Target, acyl carrier protein from Rothia: MSLDQLKELLASYLPQGSQDLDPFSSIFDAGLDSMGAFLLLDDLAAAGYQIEFTDFVAHPTLQFLREATA

Starting antibody variable domains: VH: EVQLVESGGGLVQPGGSLKLSCAASGFNIRNLSVHWVRQASGKGLEWVGRIRSKILGYATAYAASMRGRLTISRDDSKNTAFLQMNSLKSDDTAMYYCVILLYPSGDQWGQGTLVTVSS VL: DIVMTQSPLSLSVTPGEPASISCRSSQSVKWPLGLELLEWYLQKPGQSPQPLIYLASKRASGVPDRFSGSGSGTDFTLKIIRVEAEDAGTYYCMQSVEDPNTFGQGTRLEIK

A model of the two together, with the target as the first chain:
């Protein structure tokens, strides 16, 4: 998935949206909480991308998600 | 339907080798760690090792009792992981399971494959 | 290595009665975002282990709501409100916070 696709998916889980999200910064610092992380990974699983929750928590970046969904 | 299937178990003499396979179907293991867990008859569960995904460098870890005798590998194009076991001892006799810690939908276990190390 | 200690190691329960199984870790199993990397499994006779509880308190898919997990840090509990005959088997806790992942010794639940 592209960064734009991932940002679109993340927009509803972030208090200030995803437009200014740096690909290498922690998405948790942008306001994603544990519930949002669960929902995000459920959405990705529904799209065919199964990602370990603990791997995402350890690498909580758009760059990690882009690589995992390539 | 999500499924893991182990194969390659059997009878082997002490000092011998076996290669076990863990084939996944119904989901893609590309972004998942694959773990191996064993259970001797009538005993508890023992973690053996794991291999991480490609984006985490295929990093492996092994239980101390098994270090130097095991190699865990994967072929993501075949949706399959492997456990190469060398210098087998009688106390390696166990049912061997592959396990995916698939979150958030919970873990997935295979049915197991029996390894018997006996003269 | 983190040592996982379960108690009791066996119990026998009349159908409809509650059951409670303790799991204690020698070190914290805490993870970022307030997570607890503590799992519970049930192994029914002749079967592979099946997931019951993940992240200390969340029920795996298809697990009845009579099962609940609680606890934090080093002390965890699995509870069954009303034990049914199908609950018979051996229950294991496991930590996945560090390598090697380690299991409790197991708790055998028998139905009277």

The site spans target helices bearing hydrophobic Phe28, Phe38, Phe53, Val57 and Phe64 and acidic Asp42, Asp55 and Glu67, plus loop residues including Gln50, Ile51 and Glu52. Numbering is sequential along each chain. All structures and binding changes come from a model's prediction and scoring of each interface, not from measurement. Each round modifies the best design so far and is compared with it.

## Round 1

Q: Heavy-chain Tyr103 rests against target Phe53, and light-chain Trp31 against target Val57. What happens with Y103R and W31E together?

A: The pair is computed to be strongly unfavorable, and no reliable pose emerges. Charges probably suit these hydrophobic partners poorly, though the two effects cannot be separated.

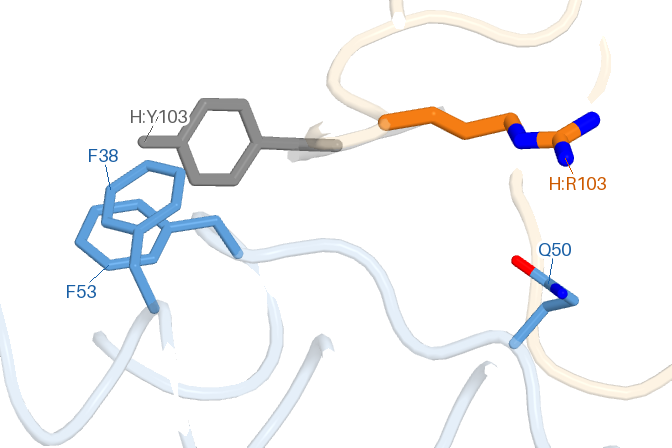
Heavy-chain Y103R near target Phe38, Gln50 and Phe53, with the old side chain gray, the new one orange and target residues blue. Only one of the repeated predictions is pictured each time, with dashes for its possible hydrogen bonds; the description keeps to bonds found in a majority of the models.

## Round 2

Q: Heavy-chain Asn31 touches target Ala68 and hydrogen-bonds to its backbone. How does N31Y fare?

A: It is computed to be highly unfavorable. The model cannot place the antibody with confidence, perhaps because tyrosine is too bulky for this close backbone contact.

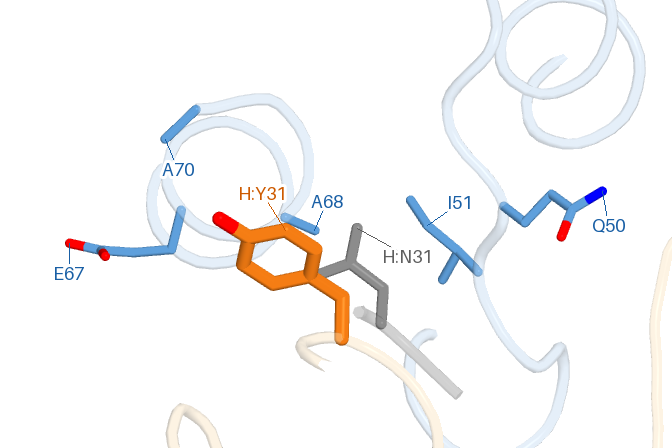
Heavy-chain N31Y near target Gln50, Glu67 and Ala68.

## Round 3

Q: Heavy-chain Asn28 makes a backbone hydrogen bond with target Gln50, while heavy-chain Ile55 lies against target Phe64, Glu67 and Ala68. What do N28L and I55E do?

A: Together they are computed to be unfavorable, leaving the pose uncertain. The new glutamate might repel target Glu67, but neither mutation is tested alone.

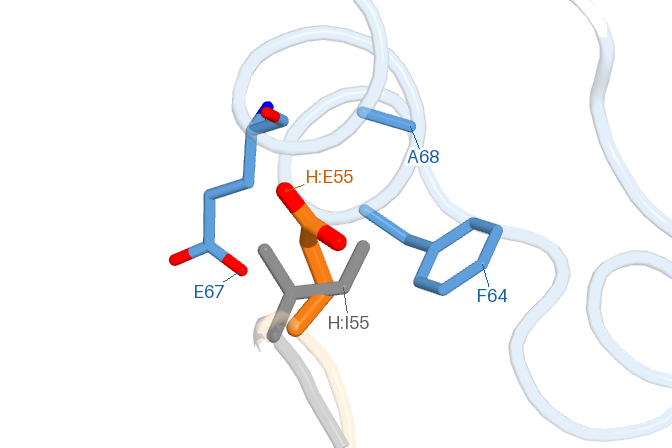
Heavy-chain I55E with target Phe64, Glu67 and Ala68.

## Round 4

Q: Heavy-chain Leu32 lies along target Gln50, Ile51 and Glu52. What follows from L32R?

A: The computed effect is very unfavorable, with no dependable pose. Although an acid is nearby, long, charged arginine may not fit where leucine does.

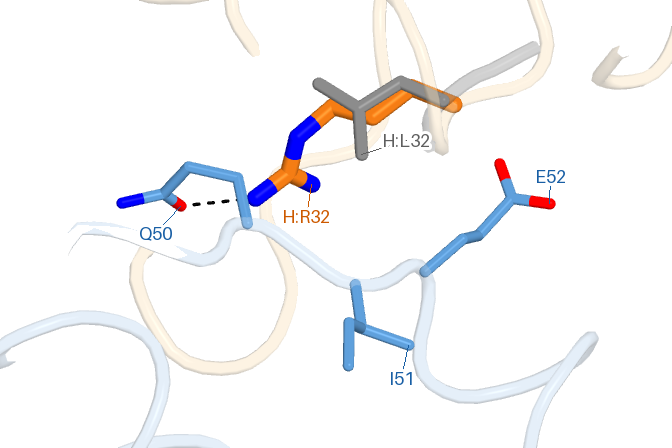
Heavy-chain L32R beside target Gln50, Ile51 and Glu52.

## Round 5

Q: Heavy-chain Leu56 contacts target Asp55 and His59, and light-chain Leu35 contacts target Phe53. What about L56S with L35A?

A: This combination is computed to be strongly unfavorable, and the pose is unresolved. Shortening both side chains presumably sacrifices packing, in unknown shares.

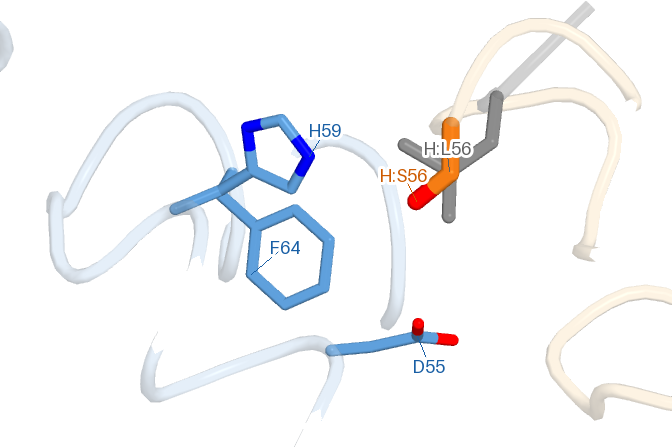
Heavy-chain L56S near target Asp55, His59 and Phe64.

## Round 6

Q: Heavy-chain Tyr103 sits against target Phe53. How does Y103W compare?

A: The mutation is computed to be favorable and is carried forward. Tryptophan touches both target Phe38 and Phe53, so its broader ring system likely covers this aromatic patch more fully.

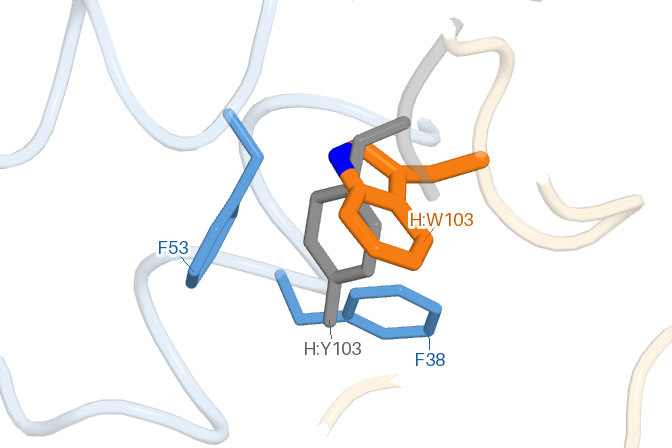
Heavy-chain Y103W with target Phe38 and Phe53.

## Round 7

Q: What does L56E do to heavy-chain Leu56's contact with target Asp55 and His59?

A: The change is computed to be unfavorable. Glutamate hydrogen-bonds to His59 but brings its negative charge close to Asp55, and repulsion probably outweighs the new bond. Light-chain Leu33 also loses touch with target Ser34.

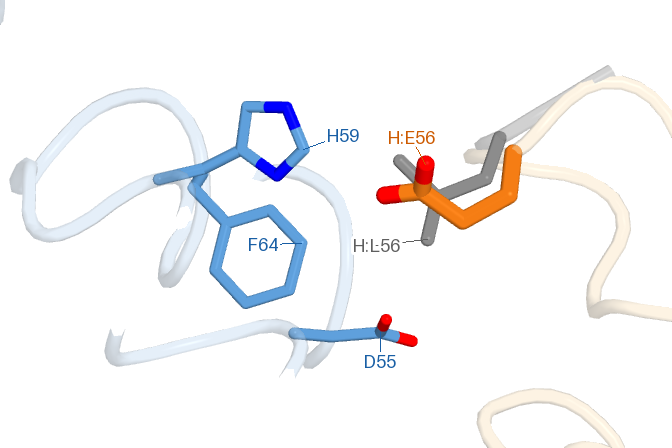
Heavy-chain L56E near target Asp55 and His59.

## Round 8

Q: Light-chain Trp31 touches target Val57, while light-chain Ala56 has no consistent target contact. How do W31F and A56V perform?

A: They are computed to be favorable, and both are kept. The new phenylalanine meets target Thr54 as well as Val57, while the new valine makes no lasting contact. A better ring fit is plausible, but neither mutation can be credited alone.

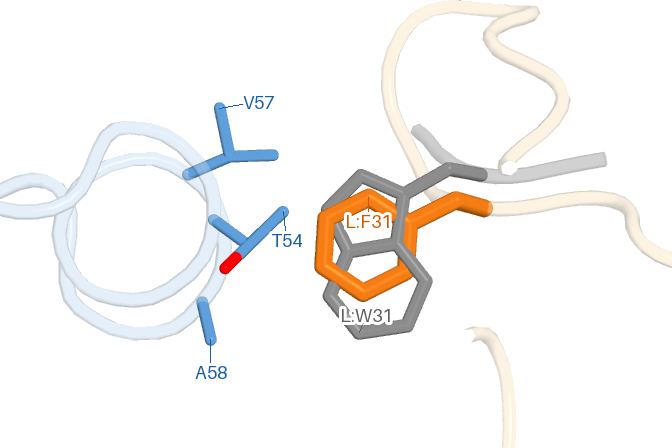
Light-chain W31F with target Thr54, Val57 and Ala58.

## Round 9

Q: Heavy-chain Leu32 lines target Gln50 to Glu52, and heavy-chain Leu56 meets target Asp55 and His59. What comes of L32M with L56T?

A: An unfavorable change is computed. Methionine keeps leucine's partners, but threonine only grazes Asp55 and His59. Lost packing may be the cost, despite a new salt bridge from heavy-chain Arg52 to target Asp55, though methionine could also contribute.

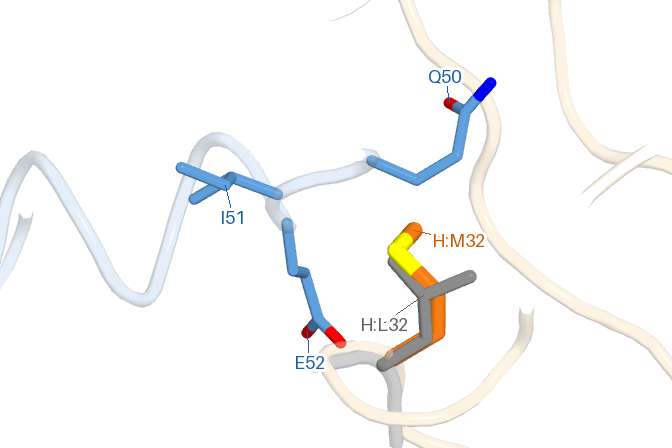
Heavy-chain L32M beside target Gln50, Ile51 and Glu52.

## Round 10

Q: Light-chain Leu55 leans on target Phe38. What is the effect of L55R?

A: It is computed to be sharply unfavorable. Arginine still reaches Phe38, but heavy-chain contacts with target Gln50, Glu52 and Thr54 are lost. A charge on this hydrophobic patch may unsettle the wider interface.

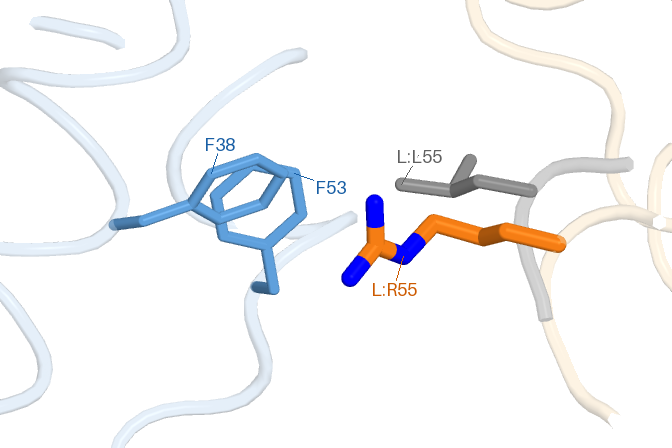
Light-chain L55R near target Phe38 and Phe53.

## Round 11

Q: Light-chain Leu33 nestles against target Phe28, Ser34 and Val57. How does L33G turn out?

A: The computed result is strongly unfavorable. Glycine makes only a backbone hydrogen bond with Ser34. The heavy chain gains hydrogen bonds to target Glu52 and Asp55 but loses packing at Gln50 and Ile51. The new bonds apparently cannot replace the hydrophobic contacts.

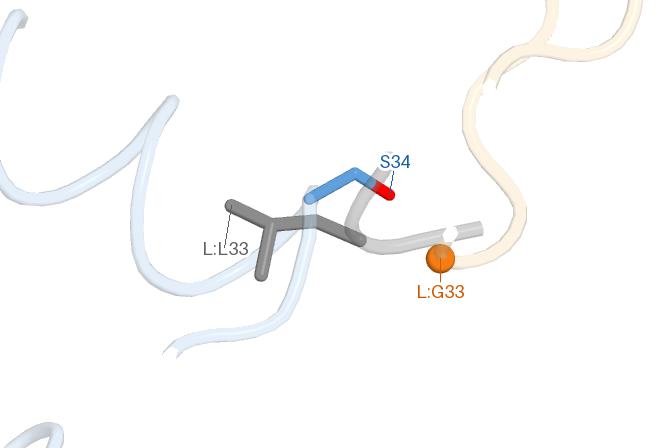
Light-chain L33G near target Ser34, with the old binder laid onto the new pose.

## Round 12

Q: Heavy-chain Leu101 presses against target Glu52. What does L101S bring?

A: This mutation is computed to be favorable and joins the best design so far. Serine hardly reaches Glu52, but heavy-chain Trp103 now touches target Leu41 and hydrogen-bonds to Asp42 and the Phe38 backbone, giving up Thr54. Some heavy-chain packing on target Gln50 and Ile51 also goes. The smaller residue may let the loop settle differently, an indirect benefit.

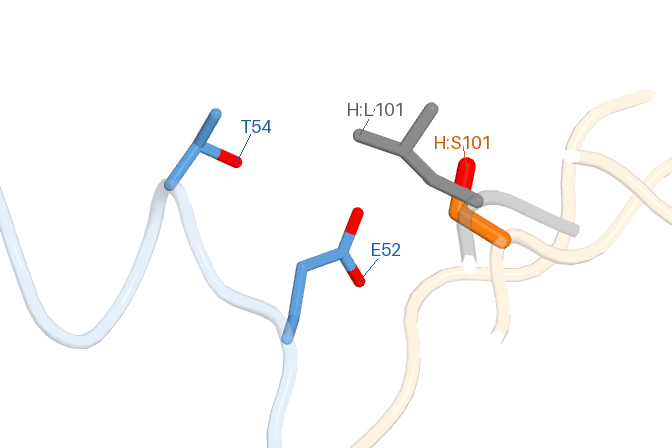
Heavy-chain L101S near target Glu52 and Thr54.

## Round 13

Q: Heavy-chain Trp103 now contacts target Phe38, Leu41 and Phe53, with hydrogen bonds to Phe38, Asp42 and Gln50. What happens with W103R?

A: The swap is computed to be very unfavorable. Arginine forms a salt bridge with Asp42 but loses Phe53 and the bond to the Phe38 backbone. Aromatic packing seems to matter more here than charge pairing.

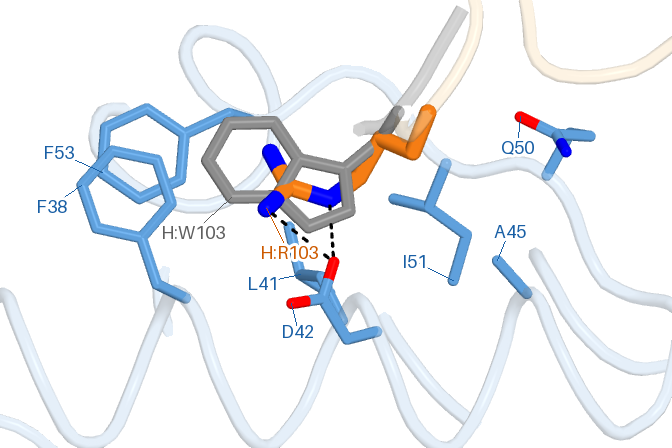
Heavy-chain W103R among target Phe38, Leu41, Asp42 and Phe53.

## Round 14

Q: Light-chain Leu33 now touches target Phe28, Asp33 and Ser34. How does L33I compare?

A: It is computed to be about neutral, so leucine stays. Isoleucine retains Phe28 and Ser34 and trades Asp33 for Val57, suggesting that a similarly sized hydrophobic side chain serves equally well.

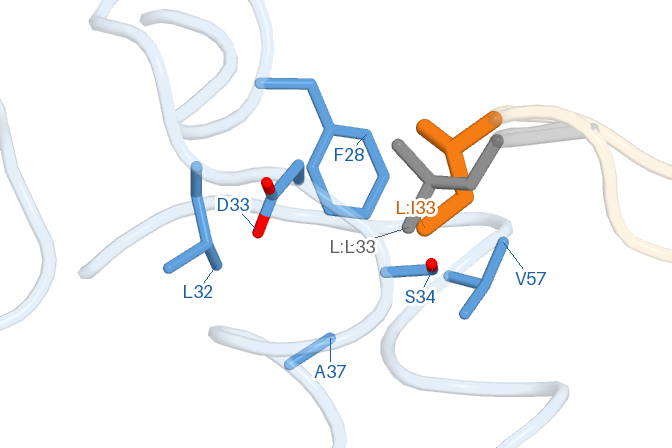
Light-chain L33I with target Phe28, Ser34 and Val57.

## Round 15

Q: Heavy-chain Arg30 hydrogen-bonds to the backbone of target Glu67, Ala68 and Ala70. What does R30N do?

A: The computed effect is essentially neutral, and arginine remains. Asparagine makes no persistent target contact, so those bonds at the target's chain end may add little, perhaps because water satisfies the same groups.

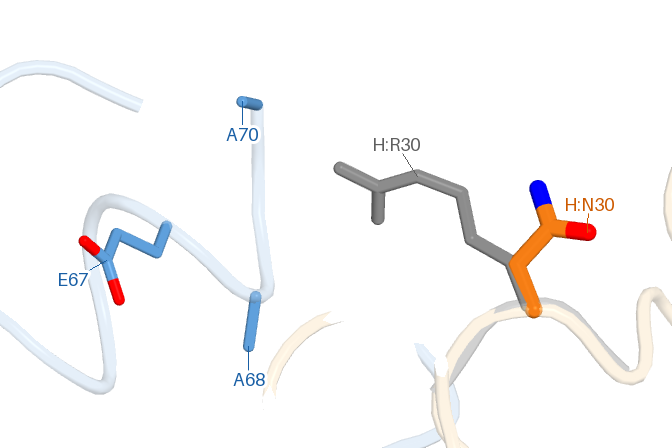
Heavy-chain R30N near target Glu67, Ala68 and Ala70.

## Round 16

Q: What if L33P replaces light-chain Leu33, which contacts target Phe28, Asp33 and Ser34?

A: A strongly unfavorable effect is computed. Proline merely brushes target Val57, and neighboring light-chain Pro32 loses that contact. Its short reach and rigid backbone probably spoil the loop's fit.

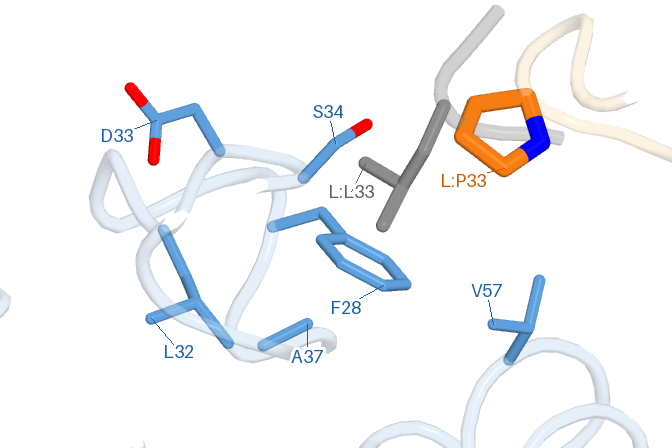
Light-chain L33P near target Phe28, Ser34 and Val57.

## Round 17

Q: Heavy-chain Leu32 borders target Gln50 to Glu52, and light-chain Leu33 meets target Phe28, Asp33 and Ser34. How do heavy-chain L32F and light-chain L33P fare together?

A: They are computed to be highly unfavorable. Phenylalanine keeps leucine's partners, proline touches only Phe28, and heavy-chain Trp103 loses target Phe38. Proline alone already carries a large predicted cost, so phenylalanine's own effect is unclear.

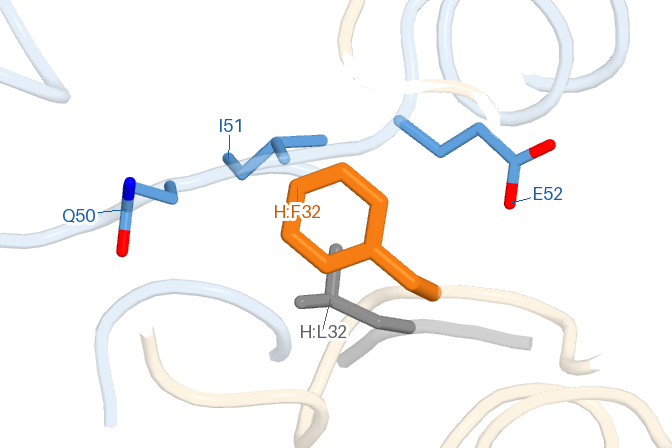
Heavy-chain L32F beside target Gln50, Ile51 and Glu52.

## Round 18

Q: Heavy-chain Asn31 contacts target Ala68 and bonds to its backbone. What results from N31S?

A: The mutation is computed to be roughly neutral and is not adopted. Serine preserves both interactions, suggesting that a small polar side chain suffices where tyrosine fits poorly.

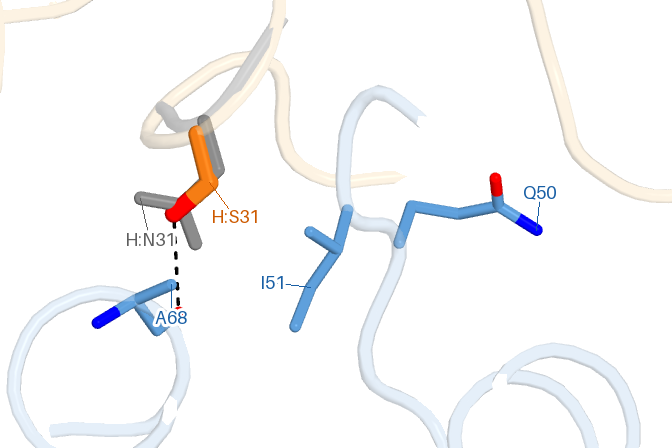
Heavy-chain N31S near target Gln50, Ile51 and Ala68.

## The final design

The best design overall comes from round 12 and carries heavy-chain L101S and Y103W with light-chain W31F and A56V. Its interface is confidently modelled, and its predicted binding is far more favorable than the starting antibody's.

Final sequence: VH: EVQLVESGGGLVQPGGSLKLSCAASGFNIRNLSVHWVRQASGKGLEWVGRIRSKILGYATAYAASMRGRLTISRDDSKNTAFLQMNSLKSDDTAMYYCVISLWPSGDQWGQGTLVTVSS VL: DIVMTQSPLSLSVTPGEPASISCRSSQSVKFPLGLELLEWYLQKPGQSPQPLIYLVSKRASGVPDRFSGSGSGTDFTLKIIRVEAEDAGTYYCMQSVEDPNTFGQGTRLEIK

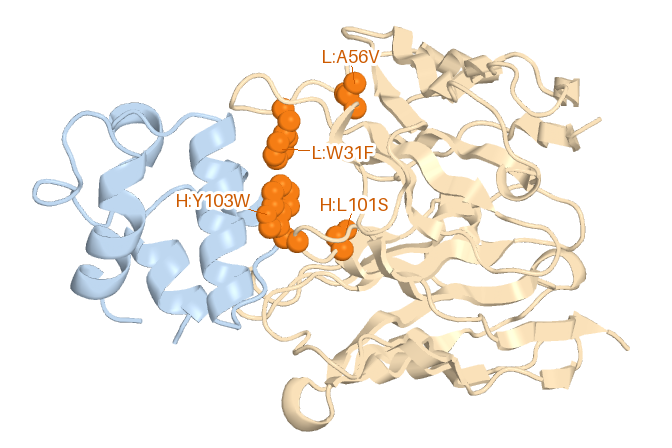
The final complex, with the target pale blue, the antibody pale orange and side chains that differ from the start as orange spheres.

## What the target wants

The predictions favor hydrophobic coverage of target Phe38 and Phe53, by tryptophan at heavy-chain 103 and the leucines at light-chain 35 and 55, with a small serine at heavy-chain 101. They favor leucine or isoleucine at light-chain 33 against target Phe28, and phenylalanine at light-chain 31 against target Thr54 and Val57, although that is tested only alongside A56V.

Elsewhere on the heavy chain, they support keeping Leu32 along target Gln50 to Glu52, Ser33 bonded to Glu52, Ile55 against Phe64, and Leu56 against Asp55 and His59. Heavy-chain 31 suits asparagine or serine, while the bonds from heavy-chain Arg30 appear dispensable.

They disfavor arginine at heavy-chain 32 or 103 and light-chain 55, glutamate facing target Asp55, tyrosine at heavy-chain 31, and glycine or proline at light-chain 33. Despite this target's many acids, a new salt bridge is not predicted to make up for lost packing.